Interviewer: The binder covers a mostly helical face of the target, bordered by strands and loops. The target is a DprA winged helix domain-containing protein from a Spirochaetales bacterium, possibly just one domain of it: MELSGTSFPLGSKEARQAVRLVKILKGAKLTTGALGLALECDEATLLPQLIDLELNGVVEYKKGEGWQLRQELSC

The binder is a nanobody, numbered sequentially rather than by an antibody scheme, and starts as: QVKLQESGGGLVQPGESLTLSCAVSVRISSLVAAGWYRQAPGKQREMVASIFSSGSARYLDSVKGRFTVSRDNTKNTVKLQMNSLKPEDTAIYYCNAREFYRGELDQYWGQGTQVTVSS

Predicted starting complex, target first:
């Protein structure tokens, strides 16, 4: 089973989006805007999902640089 | 910039309740997330409860069913209702807010309010 690292219900739109976010961030650092373009989703919709992943220790945000997978998880 | 001010902390006995409030200097609807963290002596700061702009809330497992986070748009505050308090809830509680502004996600913290649960 592929775990998204999200607290949203399994099978929900939010949980499916979390899986996509983790996949696109593998080996990459992307701004919120770049993620919105790649996923065809506005930033306001993505941010709660991104912050949930951050709270779970899956992603991190660096101001001026964007989002990436947290380093402990990428090894 | 966003300013956050906590109130409502204090000393209570186990089983009692407290309500924490966080006054926010911007319209609370402009925040993508707001909530509460806590830090006990010698421990790392941990998320207790967060409420997202979507309306969803998330809780630390040990407080689920006892604590409720909410927003009051009229008073422009974020609240934490803490019921059935236990000695292990003793900590400094910090208000936290996340604002998305001009392409950047910013994070803001209050100064903290002490909650002590002791007989």
């Amino acid at each position: 089973m592929e775990l998204s690292g999200t607290s949203f219900p399994l099978g929900s739109k939010e949980a499916r989006q979390a899986v996509r976010l983790v996949k696109i961030l593998k080996g990459a650092k992307l701004t919120t805007g770049a993620l919105g373009l790649a996923l065809e989703c506005d930033e306001a919709t993505l941010l709660p999902q991104l912050i949930d992943l951050e709270l779970n220790g899956v992603v991190e945000y660096k101001k001026g640089e964007g989002w990436q997978l947290r380093q402990e998880l990428s090894c | 910039q966003v300013k956050l001010q906590e109130s409502g902390g204090g000393l209570v006995q186990p089983g009692e309740s407290l309500t924490l409030s966080c006054a926010v200097s911007v319209r609370i609807s402009s925040l993508v997330a707001a909530g509460w963290y806590r830090q006990a002596p010698g421990k790392q700061r941990e998320m207790v409860a967060s409420i997202f702009s979507s309306g969803s809330a998330r809780y630390l497992d040990s407080v689920k069913g006892r604590f409720t986070v909410s927003r009051d748009n009229t008073k422009n505050t974020v609240k934490l209702q803490m019921n059935s308090l236990k000695p292990e809830d003793t900590a400094i509680y910090y208000c936290n807010a996340r604002e998305f502004y001009r392409g950047e996600l910013d994070q803001y913290w209050g100064q903290g309010t002490q909650v002590t649960v002791s007989s």

How do they meet?

Designer: All structures and outcomes here are computed, not measured. The binder's CDR loops surround a helix carrying target Leu47, Pro48, Ile51 and Leu55, with CDR3 reaching across to target Tyr61 and Trp67.

Interviewer: What happens with Ser50→Leu, Phe52→Gly and Asp106→Lys?

Designer: Predicted affinity is far lower, and no reliable pose emerges. Glycine removes the ring that lay against target Pro48, Ile51 and Asp52, while lysine replaces the salt-bridge partner of target Lys63 with a like charge. Either could hurt, as could the bulkier leucine.

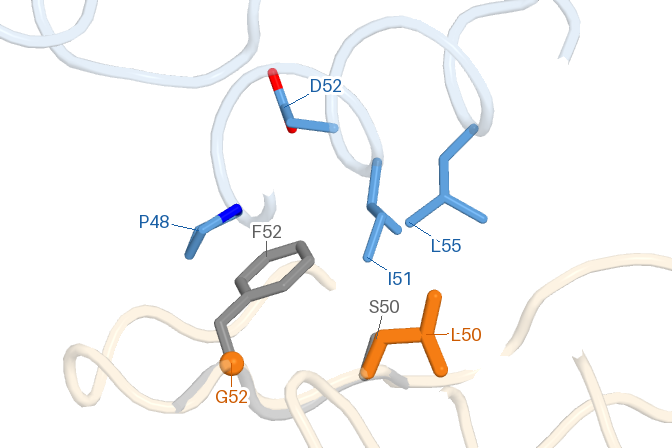
Phe52→Gly and Ser50→Leu, laid onto the earlier pose near target Pro48, Ile51, Asp52 and Leu55, with old side chains gray, new ones orange and target residues blue. In every panel, a dashed line is a polar contact in that particular model; the discussion ignores those that don't recur across predictions.

Interviewer: And Val32→Leu, Ser56→Tyr and Arg58→Lys?

Designer: The calculation strongly disfavors them. Lysine keeps most of arginine's contacts, including the salt bridge to target Asp52, but loses the hydrogen bond to that residue's backbone. The new leucine adds target Ile51, the tyrosine only grazes the surface, and binder Leu105 leaves target Leu47. These modest shifts don't fully explain the drop.

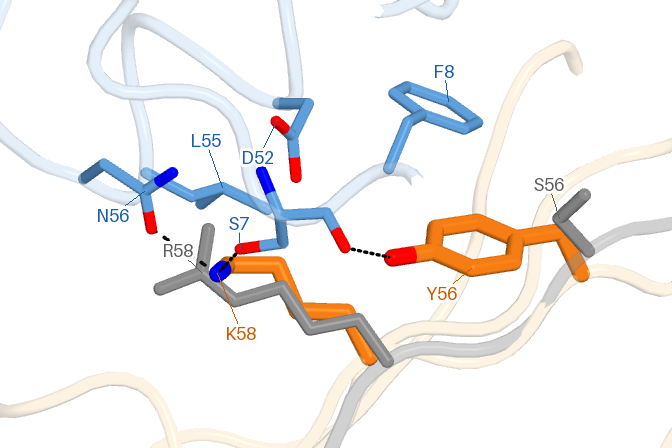
Arg58→Lys and Ser56→Tyr beside target Ser7, Phe8, Asp52 and Asn56.

Interviewer: What about Phe52→Leu, Ser56→Gly and Phe100→Leu?

Designer: The modelled interaction gets weaker. Binder Leu52 holds target Ile51 but not Pro48 or Asp52, and Gly56 makes no lasting contact. Binder Phe100 rested on target Thr32, Glu43 and Leu47, whereas leucine just brushes Leu47. Reduced coverage is a plausible cause.

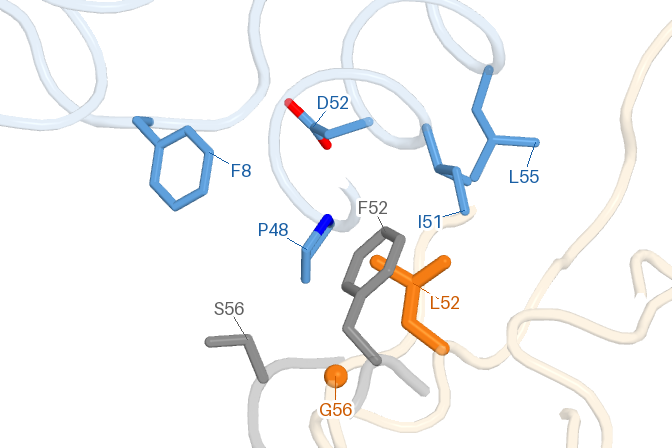
Phe52→Leu and Ser56→Gly near target Phe8, Pro48, Ile51 and Asp52.

Interviewer: Suppose we combine Arg58→Lys, Arg98→Lys and Phe100→Ile.

Designer: That is predicted to be very damaging, leaving the binder's placement uncertain. The arginines paired with target Asp52 and Glu54, respectively. Lysine preserves their charge but offers fewer hydrogen-bonding options, and isoleucine lacks phenylalanine's broad face.

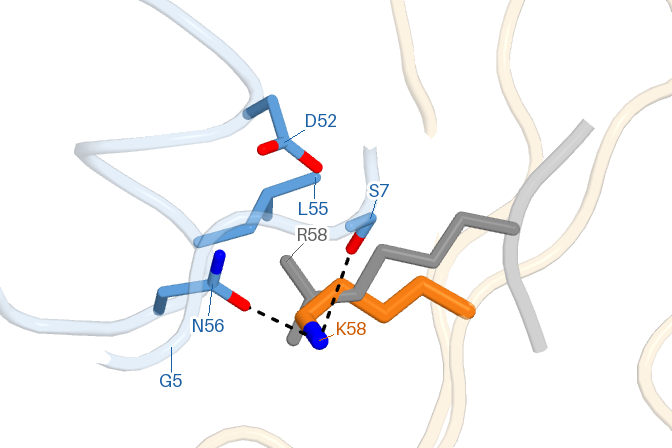
Arg58→Lys near target Ser7, Asp52, Leu55 and Asn56.

Interviewer: How do Phe52→Glu, Phe100→Trp and Leu105→Lys fare?

Designer: Predicted affinity falls sharply, with no trustworthy pose. Binder Leu105 sat among target Leu47, Ile51, Tyr61 and Trp67, a hydrophobic setting probably ill suited to a charge. The glutamate could also repel target Asp52, so tryptophan's own effect is unknown.

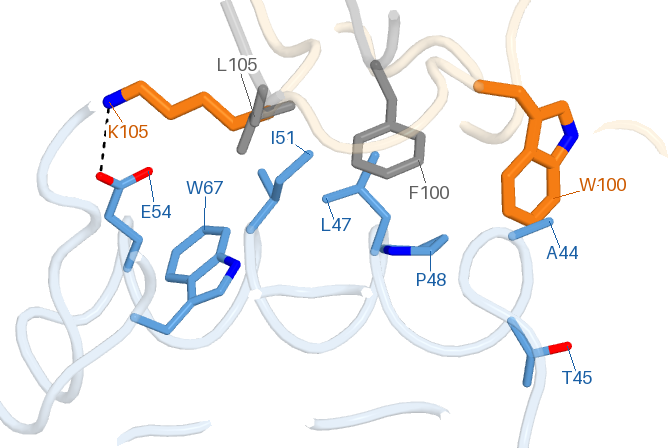
Leu105→Lys and Phe100→Trp near target Leu47, Ile51, Glu54 and Trp67.

Interviewer: And Arg58→Asp with Glu104→Pro?

Designer: They are heavily disfavored by the calculation, which cannot settle on a complex. Aspartate would bring negative charge toward target Asp52. Proline constrains the loop and cannot reproduce glutamate's hydrogen bonds to target Tyr61 and the Gly64 backbone.

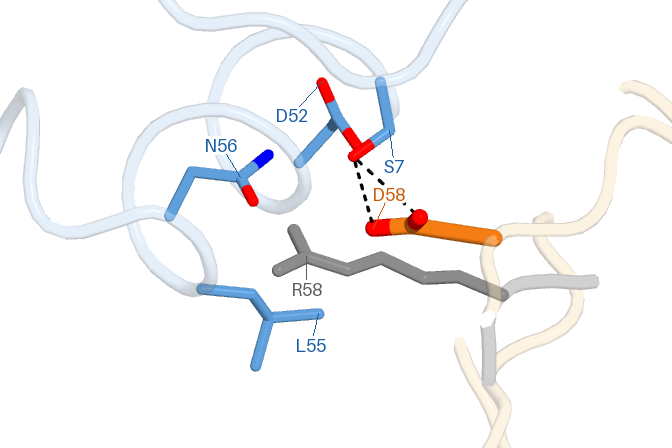
Arg58→Asp beside target Ser7, Asp52, Leu55 and Asn56.

Interviewer: What do Phe52→Ile, Ser56→Leu and Arg58→Tyr do?

Designer: They are predicted to be advantageous, and this variant becomes the current lead. Binder Ile52 keeps target Pro48 and Ile51, trading Asp52 for Phe8. Binder Leu56 settles against target Ser7 and Phe8, which serine hardly reached. Binder Tyr58 gives up the salt bridge but hydrogen-bonds to target Asp52 and lies against Ser7 and Leu55. Binder Ser50 and Ser54 also close in on target Leu55 and Phe8, respectively. Added hydrophobic contact may explain the gain, though no substitution can be credited alone.

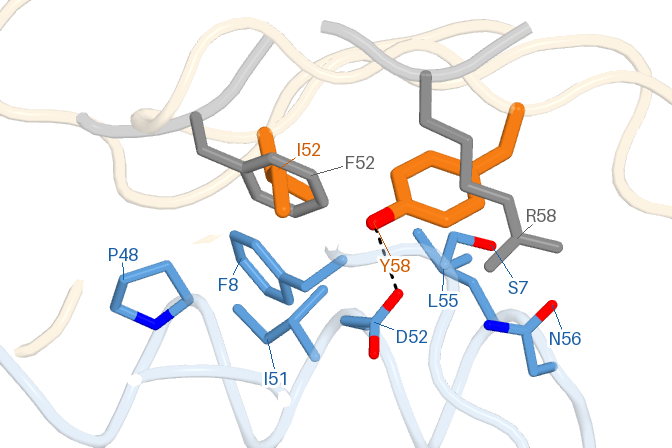
Arg58→Tyr and Phe52→Ile among target Ser7, Phe8, Ile51, Asp52 and Leu55.

Interviewer: From that lead, what about Ser50→Gly and Ser53→Phe?

Designer: The modelled interaction gets much weaker. Glycine forfeits the contact with target Leu55, and phenylalanine finds no steady partner where serine skimmed target Pro48. Binder Val32 and Ser54 also lose contacts, suggesting that the loops shift.

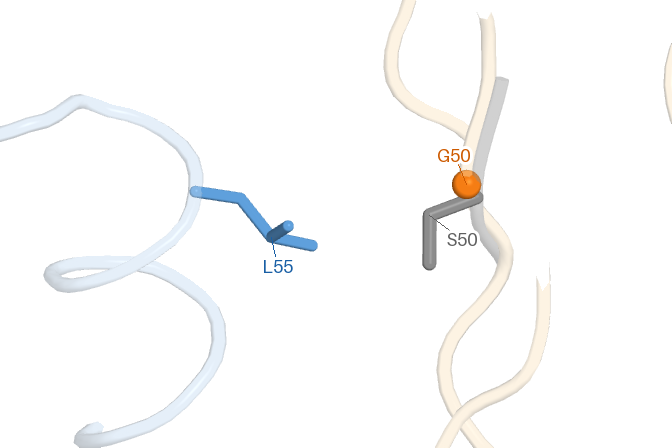
Ser50→Gly beside target Leu55.

Interviewer: And Ser54→Pro, Phe100→Val and Leu105→Gly?

Designer: Predicted affinity is much lower. Proline lets go of target Phe8. Valine and glycine merely graze target Leu47, abandoning the broad surface their predecessors covered, and binder Glu104 loses its hydrogen bond to target Gly64. These side chains seem too small to fill the space.

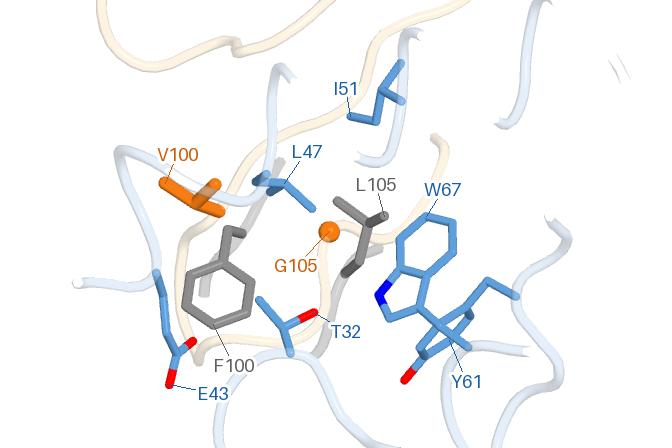
Leu105→Gly and Phe100→Val near target Thr32, Leu47, Ile51, Tyr61 and Trp67.

Interviewer: How does Phe100→Leu fare alongside Asp106→Phe?

Designer: The pair is predicted to be highly damaging. Leucine retains target Leu47 but misses Thr32 and Glu43. The new phenylalanine gives up the salt bridge to target Lys63 without a lasting replacement, and binder Leu105 slips off target Ile51.

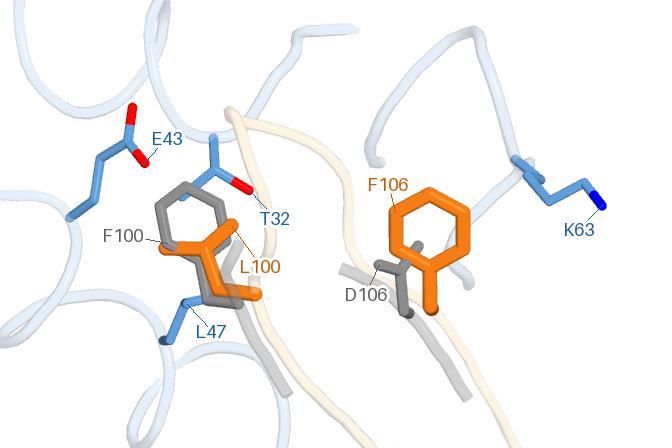
Phe100→Leu and Asp106→Phe with target Thr32, Glu43, Leu47 and Lys63.

Interviewer: What about Ala33→Arg, Ser53→Thr and Tyr58→Val?

Designer: The calculation weighs heavily against them and yields no dependable pose. Binder Ala33 sits against target Ile51, where a long, charged arginine may not fit. Valine lacks tyrosine's reach and its hydroxyl for target Asp52. Threonine's part is unclear.

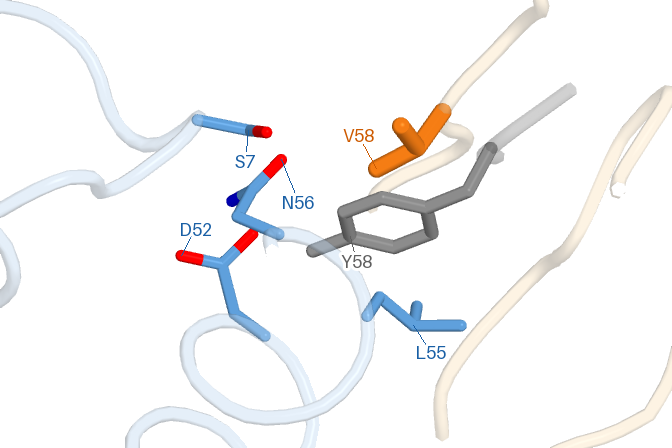
Tyr58→Val near target Ser7, Asp52, Leu55 and Asn56.

Interviewer: And Val32→Ile, Ala33→Gly and Ile52→Pro?

Designer: There is a large fall in predicted affinity. Binder Ile32 keeps valine's contacts, but glycine loses target Ile51, and proline exchanges target Phe8 and Pro48 for Leu55. Binder Ser54 and Leu56 also leave target Phe8, so proline may be reshaping CDR2.

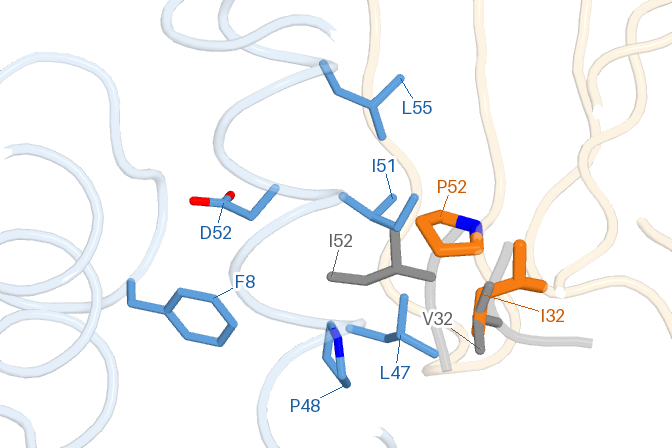
Ile52→Pro and Val32→Ile near target Phe8, Leu47, Pro48, Ile51 and Leu55.

Interviewer: What happens with Val32→Tyr and Asp106→Tyr?

Designer: The modelled interaction gets stronger, making this the current lead. Where valine touched target Leu47 and Ile51, binder Tyr32 spreads across target Ala44, Leu47 and Pro48. Binder Tyr106 replaces the salt bridge with packing against target Lys63, and binder Glu104 nestles closer to target Tyr61 and Lys63. Rings can cover both a helix surface and lysine's hydrocarbon stem, which may be why the pair helps.

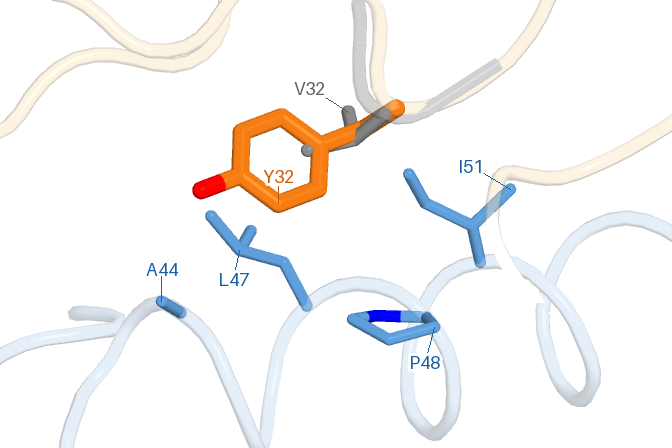
Val32→Tyr with target Ala44, Leu47, Pro48 and Ile51.

Interviewer: Building on that, what about Ile52→Val and Phe100→Gly?

Designer: They are predicted to be severely damaging, and the docking becomes uncertain. Valine shortens the side chain touching target Phe8, Pro48 and Ile51, while glycine removes the ring over target Thr32, Glu43 and Leu47. The latter is the bigger chemical change, but their effects aren't separated.

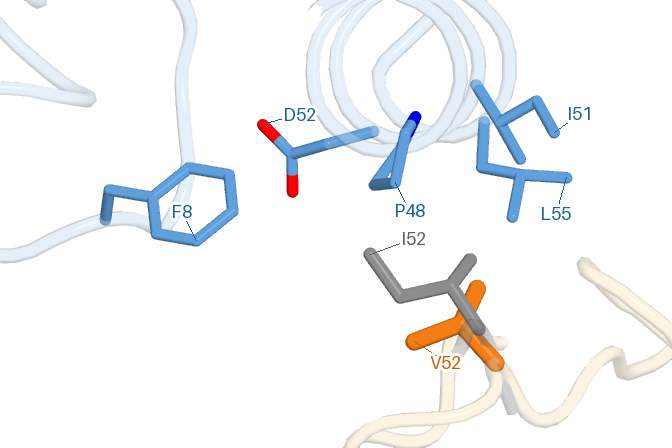
Ile52→Val near target Phe8, Pro48 and Ile51.

Interviewer: And Tyr58→Phe with Tyr106→Gln?

Designer: Predicted affinity drops steeply. Phenylalanine preserves the packing but has no hydroxyl to bond with target Asp52. Glutamine hydrogen-bonds to target Lys63 instead of lying against it, and binder Glu104 loses its packing on target Tyr61 and Lys63. Either the hydroxyl at binder 58 or the ring at 106 could matter.

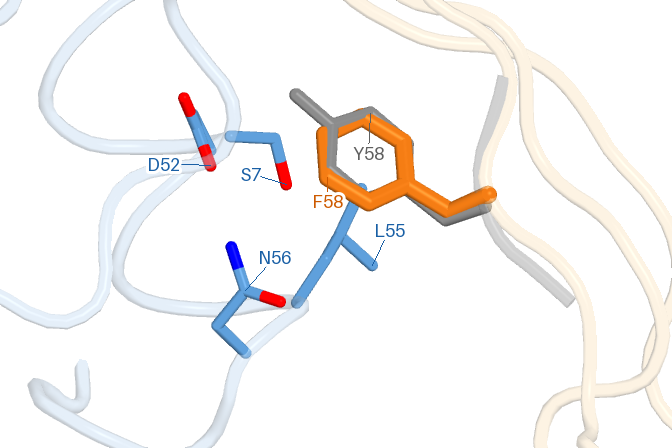
Tyr58→Phe beside target Ser7, Asp52 and Leu55.

Interviewer: How about Tyr58→Asn, Gly103→Asp and Tyr106→Trp?

Designer: This variant is strongly disfavored by the calculation. Asparagine hydrogen-bonds to target Ser7 and Asp52 but no longer packs against them, while tryptophan still rests on target Lys63. The aspartate, replacing a glycine that skimmed target Tyr61, lands near target Glu43, where repulsion probably contributes.

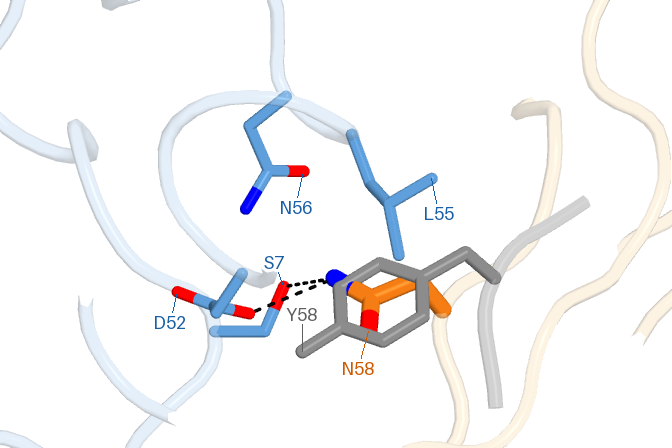
Tyr58→Asn with target Ser7, Asp52 and Leu55.

Interviewer: What of Leu56→Tyr, Leu105→Tyr and Tyr106→Phe?

Designer: The modelled interaction weakens greatly. Binder Tyr56 loses target Phe8 and scarcely reaches Ser7. Binder Tyr105 gains a hydrogen bond to target Glu54 but gives up target Leu47 and the backbone bond to Tyr61. Binder Phe106 drifts off target Lys63. Bigger side chains don't necessarily cover more.

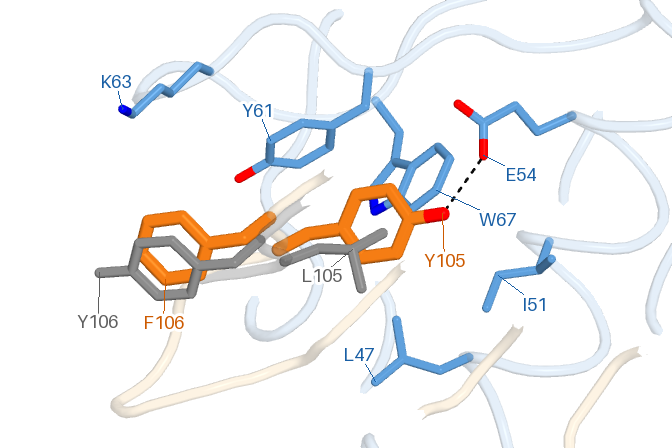
Leu105→Tyr and Tyr106→Phe near target Leu47, Glu54, Tyr61, Lys63 and Trp67.

Interviewer: And Ser50→Ile, Tyr58→Val and Leu105→Ile?

Designer: Predicted affinity is far lower, with no convincing arrangement of the partners. Isoleucine could crowd target Leu55 where serine fitted, and valine cannot hydrogen-bond to target Asp52 through its side chain. At binder 105, branching nearer the backbone may spoil leucine's fit.

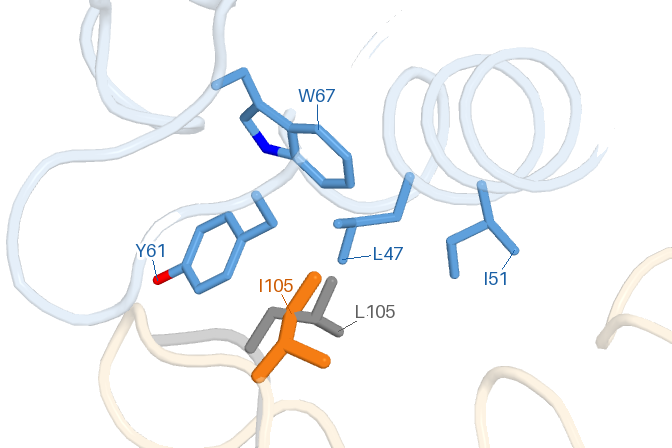
Leu105→Ile among target Leu47, Ile51, Tyr61 and Trp67.

Interviewer: Which design comes out best overall?

Designer: The one carrying Val32→Tyr, Phe52→Ile, Ser56→Leu, Arg58→Tyr and Asp106→Tyr. Its interface is confidently modelled and its predicted affinity is far higher than at the start, though real binding is unknown. Its sequence is: QVKLQESGGGLVQPGESLTLSCAVSVRISSLYAAGWYRQAPGKQREMVASIISSGLAYYLDSVKGRFTVSRDNTKNTVKLQMNSLKPEDTAIYYCNAREFYRGELYQYWGQGTQVTVSS

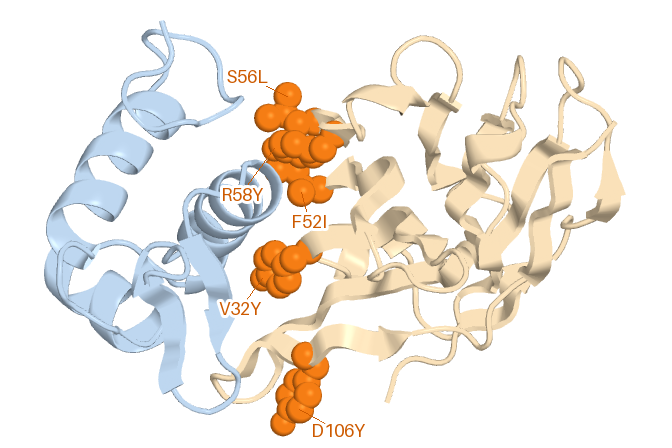
The whole final complex, with the target pale blue, the binder pale orange and side chains that differ from the start as orange spheres.

Interviewer: So what does this target want from a binder?

Designer: The predictions favor well-fitted hydrophobic coverage of the helix, edged by hydrogen bonds. In CDR1, that means Tyr32 over target Ala44, Leu47 and Pro48, with small Ala33 against Ile51. In CDR2, it means aliphatic Ile52 and Leu56 around target Phe8, small serines at 50 and 54, and Tyr58 offering both a ring and a hydroxyl to target Asp52.

In CDR3, they favor Phe100 spanning target Thr32, Glu43 and Leu47, and Leu105 among target Leu47, Ile51, Tyr61 and Trp67. Around these, binder Arg98 pairs with target Glu54, Glu104 bonds to target Tyr61 and Gly64, and Tyr106 lies against target Lys63.

Because substitutions come in groups, the warnings are inferences. The predictions argue against shrinking binder 100, replacing Leu105, putting proline or glycine at contact positions, burying charges, and placing acidic side chains near target Glu43 or Asp52.